# An antibody Fv against a Caldilineaceae DUF302 protein

The starting design is an antibody Fv that sits across the strands and adjoining loops of its target, a DUF302 domain-containing protein from Caldilineaceae. All structures and binding effects here are computed predictions, with no experimental measurement behind them.

Target: MDVASFIEETLLGLAGIPQIVDSMVNVEGPVADGFGFVDDALYLRFYFNERTGTTAFALIQSDERVWGIDCDNRRGWHLHPVDAAQRHEPSDPKTIGEIMGLIAAALEAIVSSAS

Starting design: VH: QVQLQESGPGLVAPSQSLSITCTVSGFSLTRYTVNWVRQPPGKGLEWLGMISSKGSTAYNSALKSRLSISKDNSKSQVFLKMNSLHTDDTARYYCARLGLTNKNYWGQGTTVTVSS VL: DIVLTQSPASLSASVGETVTITCRASGNIGGRLAWYQQKQGKSPQLLVYYANRLADGVPSRFSGSGSGTQYSLKINSLQPDDFGSYYCQHRDKGYTFGGGTKLEIK

Backbone model:
Amino acid sequence: MDVASFIEETLLGLAGIPQIVDSMVNVEGPVADGFGFVDDALYLRFYFNERTGTTAFALIQSDERVWGIDCDNRRGWHLHPVDAAQRHEPSDPKTIGEIMGLIAAALEAIVSSAS
Amino acid sequence: QVQLQESGPGLVAPSQSLSITCTVSGFSLTRYTVNWVRQPPGKGLEWLGMISSKGSTAYNSALKSRLSISKDNSKSQVFLKMNSLHTDDTARYYCARLGLTNKNYWGQGTTVTVSS
Amino acid sequence: DIVLTQSPASLSASVGETVTITCRASGNIGGRLAWYQQKQGKSPQLLVYYANRLADGVPSRFSGSGSGTQYSLKINSLQPDDFGSYYCQHRDKGYTFGGGTKLEIK
């Protein structure tokens, strides 16, 4: 997967998440990073490096990670669940579409518990 | 609408402590981080520190030993304390809700003069 | 720790001119840079965020650009109301401001 494909699939996925109302992407060489905002206190951060395959998605609430899924060359895919975001659970490889589904579910859980 | 307003002592003697209160409205301190920034007369902006929605703090490393930030969520107030004042601490002190988006809110600031 | 170096420290220009202010970061900041305008005796006001997005109500004669470590704020057709100080800002664990640029209109 290259940076262009990562960005296209990620932005398409974010457009399908009703709570996400804005996004920002920065591309520098082999790296894409950016944000998908629910509001300025709750947002998704994402990162992709096509050279290394490093991939990360994190939901941030009030400057703290409350959910995440990432992959790197040392540990492979792993999950930081909503109820235990500090926990480091191994995970099977995920497509961007599957990750978008996980993000939508995590956002639903976070928004429901805040009410 | 979002508002922040600083209230401080105006004049403080060297070696004493400074206390400033930031009163916020239009948003909850349980959802948003508040930042403190100062500006000496004729000089640039200097970030002092912040307190997160959950009460975690971070400080400018050069000033960390003298700074303490706390809050009272029920009163919508954030507190800045600075110990061991020097005349170089004379500045306008701001509280602000800053972020990554176009939503950025500053108080009007309060001037503190440290005079021997 | 990221350091932001603004240039120039001061600048004089005439109404109608185009000016450019630069901000150099000591490391790659990925476009997470904002520009503020500050009028004498007033609080800073956001002009640009995320390197090149204009804040609400900012005239289109202002524009931001840059990537990596090099960033610029451009003001086309300078107006009398544009004089004041300009600051770049980056966020990491905390916030960092550039040293500022004072824009004086001849």

Residues are numbered sequentially along each chain, not by an antibody scheme. The light chain lies mainly over the target strands bearing D22 to E28, D33 and F35. Heavy-chain CDR-H3 meets the target's F35, F37 and Y43 and the nearby D40, while CDR-H1 and CDR-H2 between them reach target D39 to A41, D63 and E64.

Each step makes one substitution in the current lead, the best design so far, and is judged against it.

## CDR-H2 and the middle of CDR-H3

Problem 1. How does heavy-chain S52R affect the starting design?

Solution. S52R is predicted to be beneficial. Serine only grazes target S62 and E64, whereas arginine lies against D63 and E64 and hydrogen-bonds to the D63 backbone. A long, positive side chain plausibly suits this acidic pair. Contacts also shift farther away: light-chain Y50 gains a hydrogen bond to the target D33 backbone, and light-chain R53 loses its bonds to target D22 and S23. The substitution is carried forward.

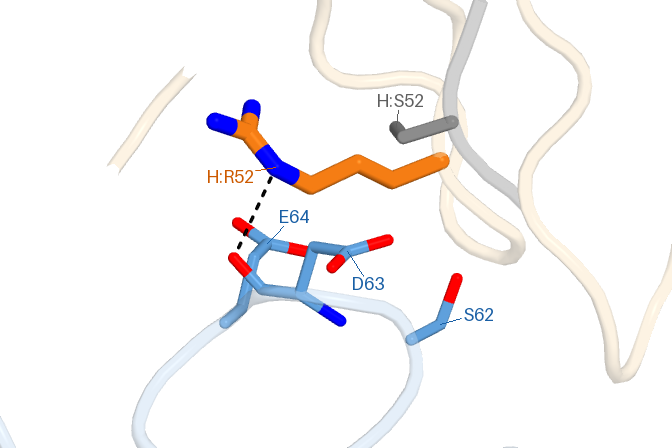
Heavy-chain S52R, with the old side chain in gray, the new one in orange, and target S62, D63 and E64 in blue. In every panel, a dashed line is a polar contact in that particular model; the text counts only contacts that most of the models share.

Problem 2. What does heavy-chain T101S do in CDR-H3?

Solution. The T101S variant is expected to be a weaker binder, so threonine stays. Threonine rests against target F37, while serine loses that contact and merely brushes D40. Both carry a hydroxyl, which suggests that threonine's extra methyl group supplies useful packing against the ring.

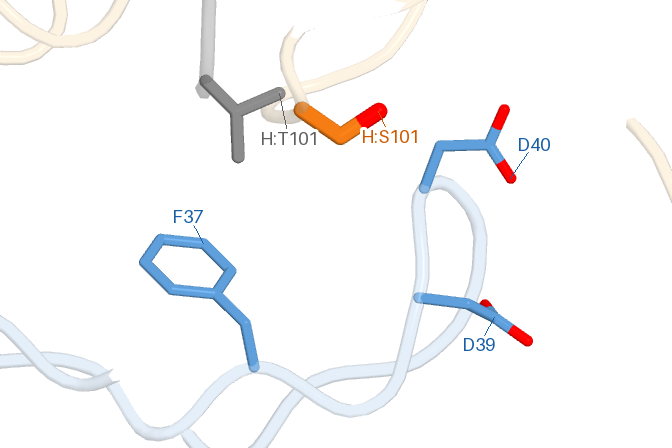
Heavy-chain T101S with target F37, D39 and D40.

Problem 3. How does heavy-chain G99S fare in the same loop?

Solution. G99S is predicted to be helpful and joins the current lead. Glycine makes no lasting target contact, but serine sits against target D40, as heavy-chain T101 now does too. Light-chain R53 regains its bonds to target D22 and S23, although some hydrogen bonds disappear, including one from heavy-chain Y32 to target D40. A closer fit around D40 may outweigh those losses.

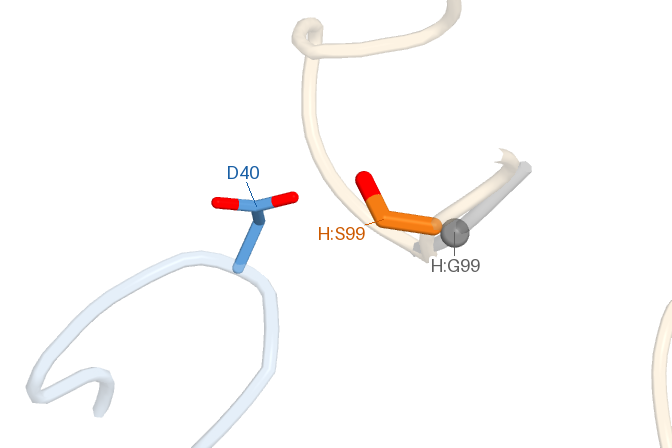
Heavy-chain G99S beside target D40.

Problem 4. What follows from heavy-chain R52N in CDR-H2?

Solution. R52N is predicted to be deleterious and is dropped. Asparagine hydrogen-bonds to target E64 and the S62 backbone, but gives up arginine's packing and its bond to the D63 backbone. Heavy-chain S56 also loses its bond to target E64. The new polar contacts apparently cannot make up for lost reach and charge.

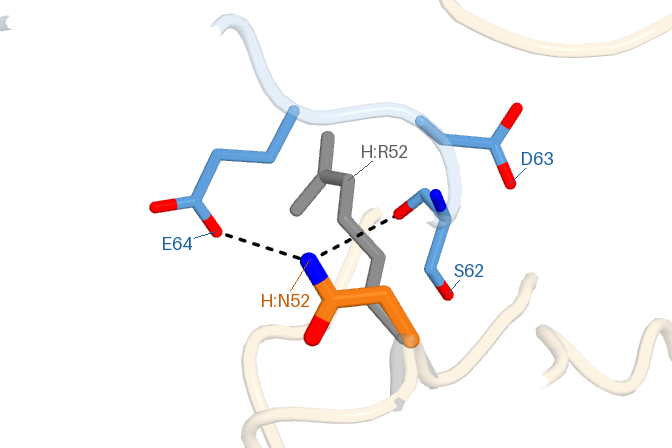
Heavy-chain R52N with target S62, D63 and E64.

Problem 5. How does heavy-chain R52K compare with the current lead?

Solution. R52K is predicted to be neutral, and arginine is retained. Lysine preserves the packing against target D63 and E64 and the bond to the D63 backbone, as might be expected of another long, positive residue. It adds a salt bridge to E64, perhaps offset by the loss of hydrogen bonds between heavy-chain T33 and target S62.

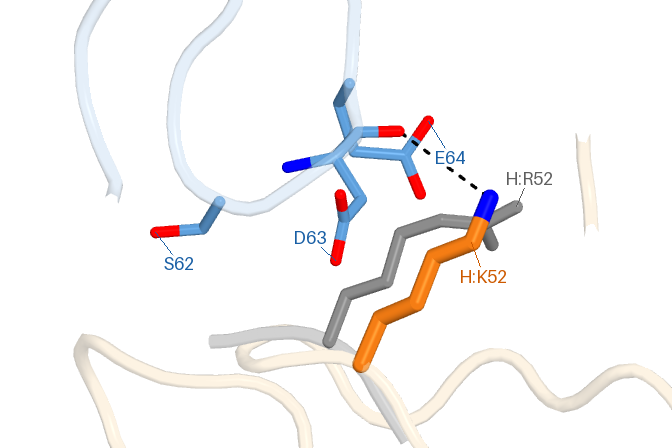
Heavy-chain R52K facing target S62, D63 and E64.

## The heavy chain around the target's acidic loops

Problem 6. What is the effect of heavy-chain Y32K in CDR-H1?

Solution. Y32K is predicted to be harmless, but brings no advantage and is not kept. Like tyrosine, lysine touches target A41, and it also forms a salt bridge with D40. Meanwhile, heavy-chain R31 loses its bridge to target D39, so the design seems to exchange one charge pair for another.

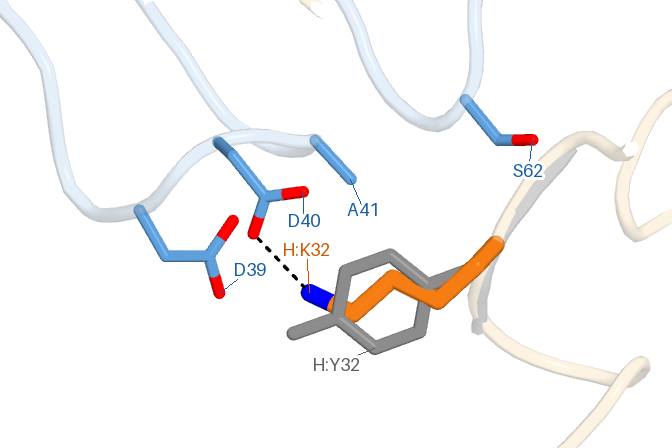
Heavy-chain Y32K with target D39, D40, A41 and S62.

Problem 7. What happens with heavy-chain S56I in CDR-H2?

Solution. A weaker binder is expected from S56I, which is set aside. Serine's hydroxyl hydrogen-bonds to target E64. Isoleucine has no polar group to offer that carboxylate and finds no stable contact in its place, which probably explains the decline.

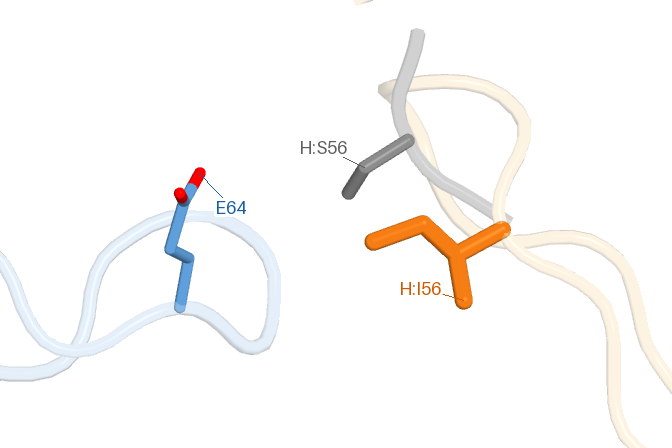
Heavy-chain S56I beside target E64.

Problem 8. How does the design respond to heavy-chain R97L, at the base of CDR-H3?

Solution. R97L is predicted to be severely deleterious and is discarded. Arginine forms a salt bridge with target D40, which leucine cannot do. Losing it is a likely cause, but the variant cannot be placed reliably on the target, so its contacts are unknown.

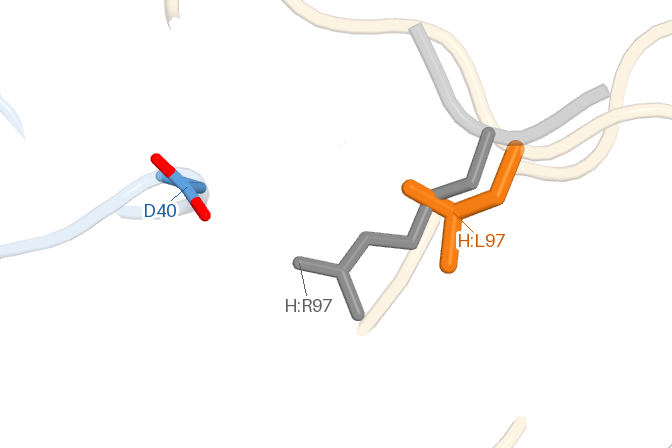
Heavy-chain R97L with target D40.

Problem 9. What does heavy-chain M50R do in CDR-H2?

Solution. M50R is predicted to be harmful, so methionine remains. Methionine has only a glancing contact with target D63, and arginine settles on no target residue at all. Heavy-chain T33 and S53 lose hydrogen bonds to target S62, although heavy-chain R31 gains one. The added charge seems to disturb its neighbours without finding a partner.

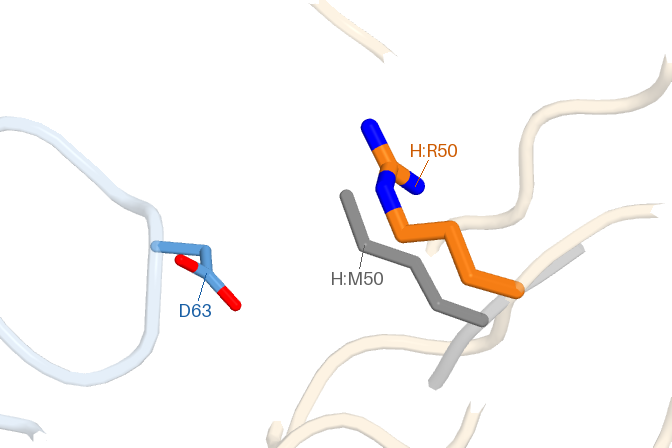
Heavy-chain M50R with target D63.

Problem 10. How does heavy-chain R52G fare?

Solution. R52G is expected to give a weaker binder and is not adopted. With no side chain, glycine loses arginine's hold on target D63 and E64. Heavy-chain T33 also loses its bonds to target S62, but that happens with the lysine variant too, so the missing side chain is the likelier cause.

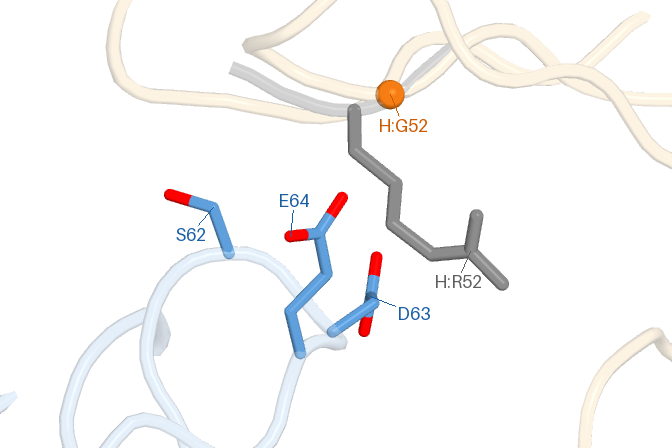
Heavy-chain R52G with target S62, D63 and E64.

Problem 11. What follows from heavy-chain R97P?

Solution. R97P is predicted to be very harmful, leaving the current lead unchanged. Proline cannot form the salt bridge to target D40, and its ring may also distort the base of CDR-H3. No dependable model of this complex emerges, so neither explanation can be checked against new contacts.

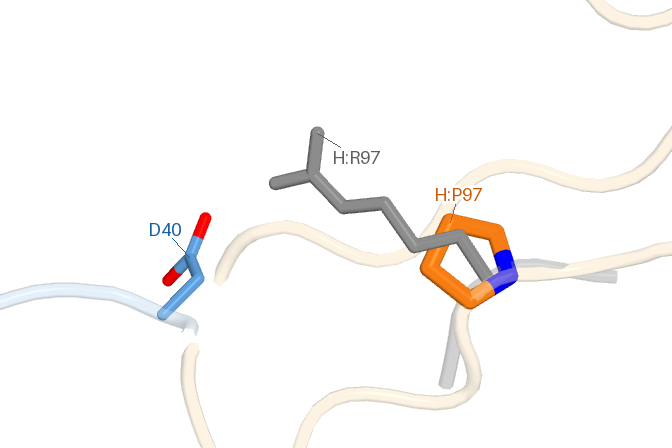
Heavy-chain R97P with target D40.

## The aromatic patch and its polar surroundings

Problem 12. What is the effect of heavy-chain L100S in CDR-H3?

Solution. The L100S variant is expected to be a much weaker binder, and leucine stays. Leucine nestles among target F35, F37 and Y43, whereas serine reaches only F35. Light-chain Y50 also loses contact with target V25. A small polar residue probably leaves this hydrophobic surface poorly covered.

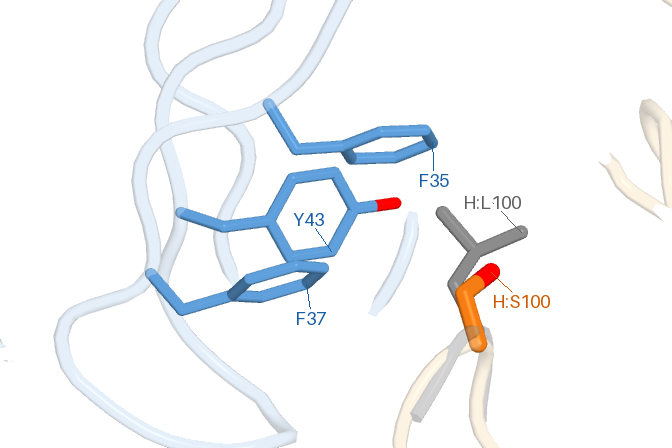
Heavy-chain L100S with target F35, F37 and Y43.

Problem 13. How does heavy-chain R52F compare with the current lead?

Solution. R52F is predicted to be deleterious and is dropped. Phenylalanine still leans on target D63, but lacks arginine's bond to that residue's backbone and its contact with E64. Heavy-chain T33 loses some contacts with target S62 and D63 as well. Bulk alone appears insufficient beside these acidic residues.

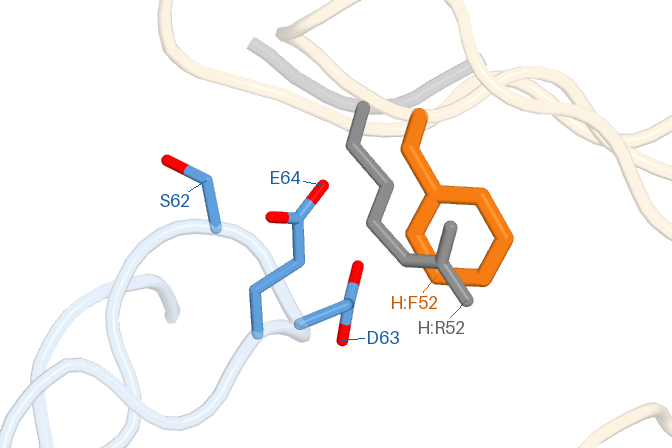
Heavy-chain R52F facing target S62, D63 and E64.

Problem 14. What happens with heavy-chain R97M?

Solution. A far weaker binder is expected from R97M, so arginine is kept. Methionine loses the salt bridge to target D40 and makes no persistent contact, while heavy-chain S99 and T101 also come away from D40. Since methionine is itself long and flexible, the result points to a need for arginine's charged end.

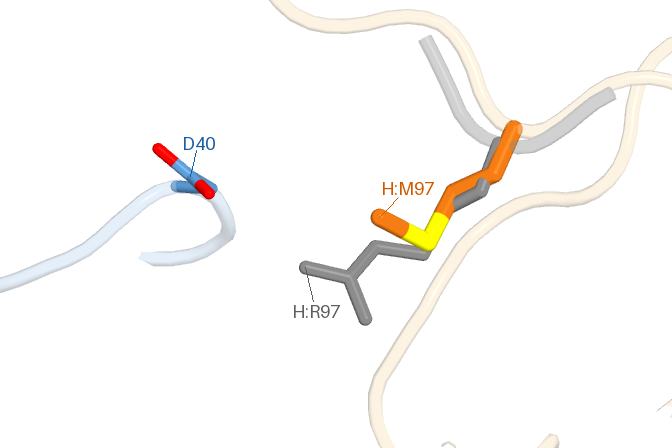
Heavy-chain R97M with target D40.

Problem 15. What does light-chain R91D do in CDR-L3?

Solution. R91D is predicted to be strongly deleterious and is discarded. Arginine forms a salt bridge with target D63. Aspartate holds no target contact, and its negative charge may repel that former partner. The losses extend to the bridge between light-chain R32 and target D33, and to the packing of heavy-chain T33 against target D63.

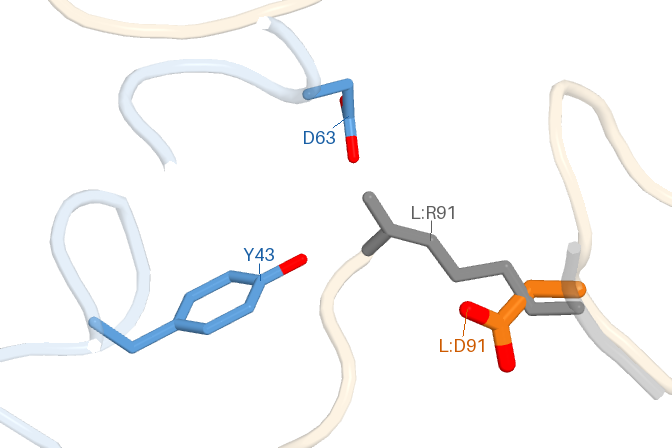
Light-chain R91D with target Y43 and D63.

Problem 16. How does the design respond to heavy-chain R97T?

Solution. R97T is predicted to be highly harmful and is not kept. Short, uncharged threonine loses the bridge to target D40 and has no consistent target partner. Heavy-chain Y32 gains contact with D40 as heavy-chain S99 loses it. Polarity alone does not seem to replace the charge pair, which every substitution tried here removes.

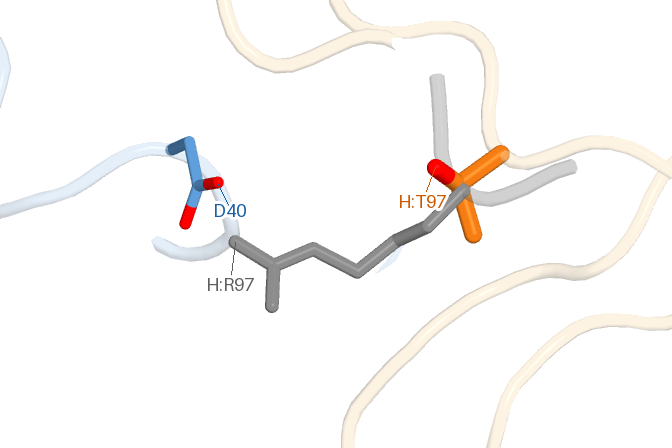
Heavy-chain R97T with target D40.

Problem 17. What follows from heavy-chain S53R in CDR-H2?

Solution. With S53R the design is expected to be a weaker binder, so serine remains. Serine hydrogen-bonds to target S62 through both its backbone and its hydroxyl. Arginine instead bonds to target Q61 and lies along Q61 and S62. The compact hydrogen bonding of serine appears to be worth more than this longer reach.

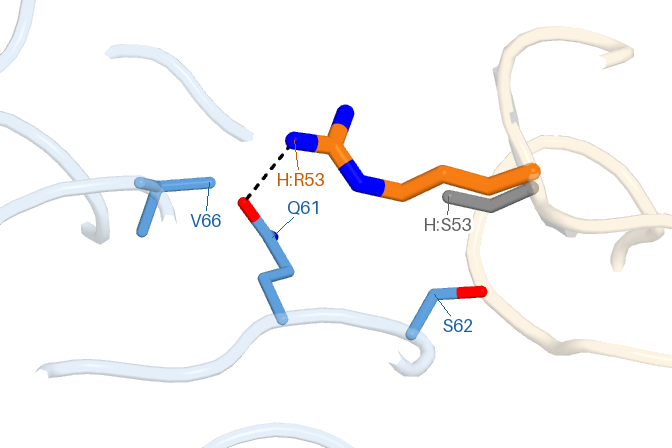
Heavy-chain S53R with target Q61, S62 and V66.

Problem 18. How does heavy-chain K103P fare in CDR-H3?

Solution. K103P is predicted to be severely deleterious and is set aside. Lysine lies against target D40, which proline scarcely reaches. Heavy-chain T101 loses its own D40 contact, and light-chain Y50 parts from target V25. Lost packing, lost charge and a constrained backbone could all contribute, and this step cannot separate them.

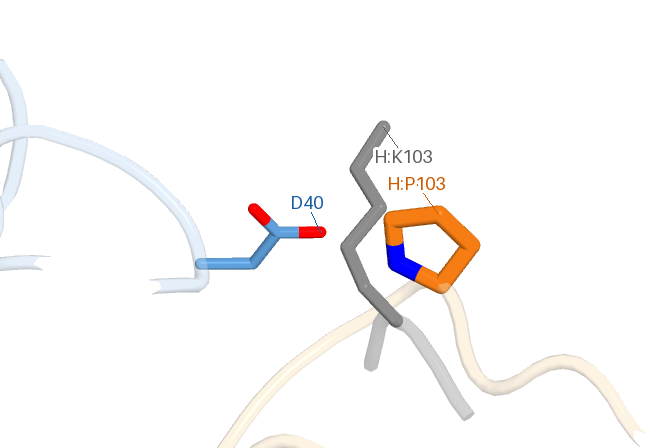
Heavy-chain K103P with target D40.

## The interface as a whole

The best design carries heavy-chain S52R and G99S. It is expected to be a much stronger binder than the starting design, and its interface is modelled with confidence.

Final design: VH: QVQLQESGPGLVAPSQSLSITCTVSGFSLTRYTVNWVRQPPGKGLEWLGMIRSKGSTAYNSALKSRLSISKDNSKSQVFLKMNSLHTDDTARYYCARLSLTNKNYWGQGTTVTVSS VL: DIVLTQSPASLSASVGETVTITCRASGNIGGRLAWYQQKQGKSPQLLVYYANRLADGVPSRFSGSGSGTQYSLKINSLQPDDFGSYYCQHRDKGYTFGGGTKLEIK

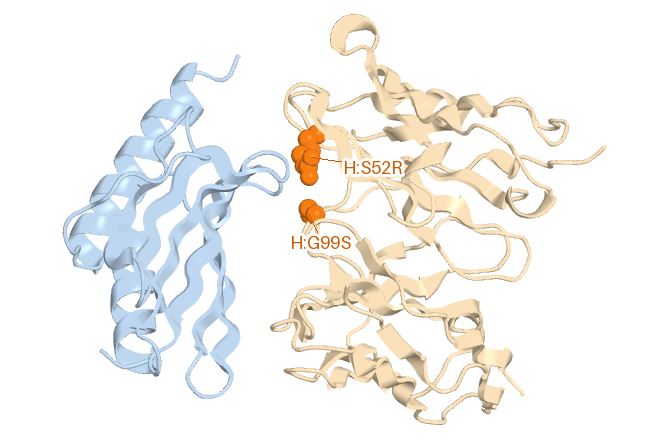
The whole final complex, with the target in pale blue, the binder in pale orange, and the side chains from heavy-chain S52R and G99S as orange spheres.

The predictions favor a binder that covers the target's aromatic patch and places positive charges against the surrounding acids. Heavy-chain L100 supplies hydrophobic bulk for target F35, F37 and Y43, supported by the methyl-bearing heavy-chain T101. Heavy-chain R97 and light-chain R91 provide salt bridges to target D40 and D63, respectively, and heavy-chain S99 and K103 add packing around D40.

Along target S62 to E64, the predictions favor a long, positive residue at heavy-chain position 52, either arginine or lysine, and small hydrogen-bonding serines at heavy-chain positions 53 and 56. Heavy-chain position 32 tolerates tyrosine or lysine.

They disfavor uncharged residues at heavy-chain position 97, an acid at light-chain position 91, a small polar residue at heavy-chain position 100, and proline near either end of CDR-H3. They also argue against adding positive charge simply because the target is acidic: arginine is predicted to help at heavy-chain position 52 but to harm at nearby positions 50 and 53.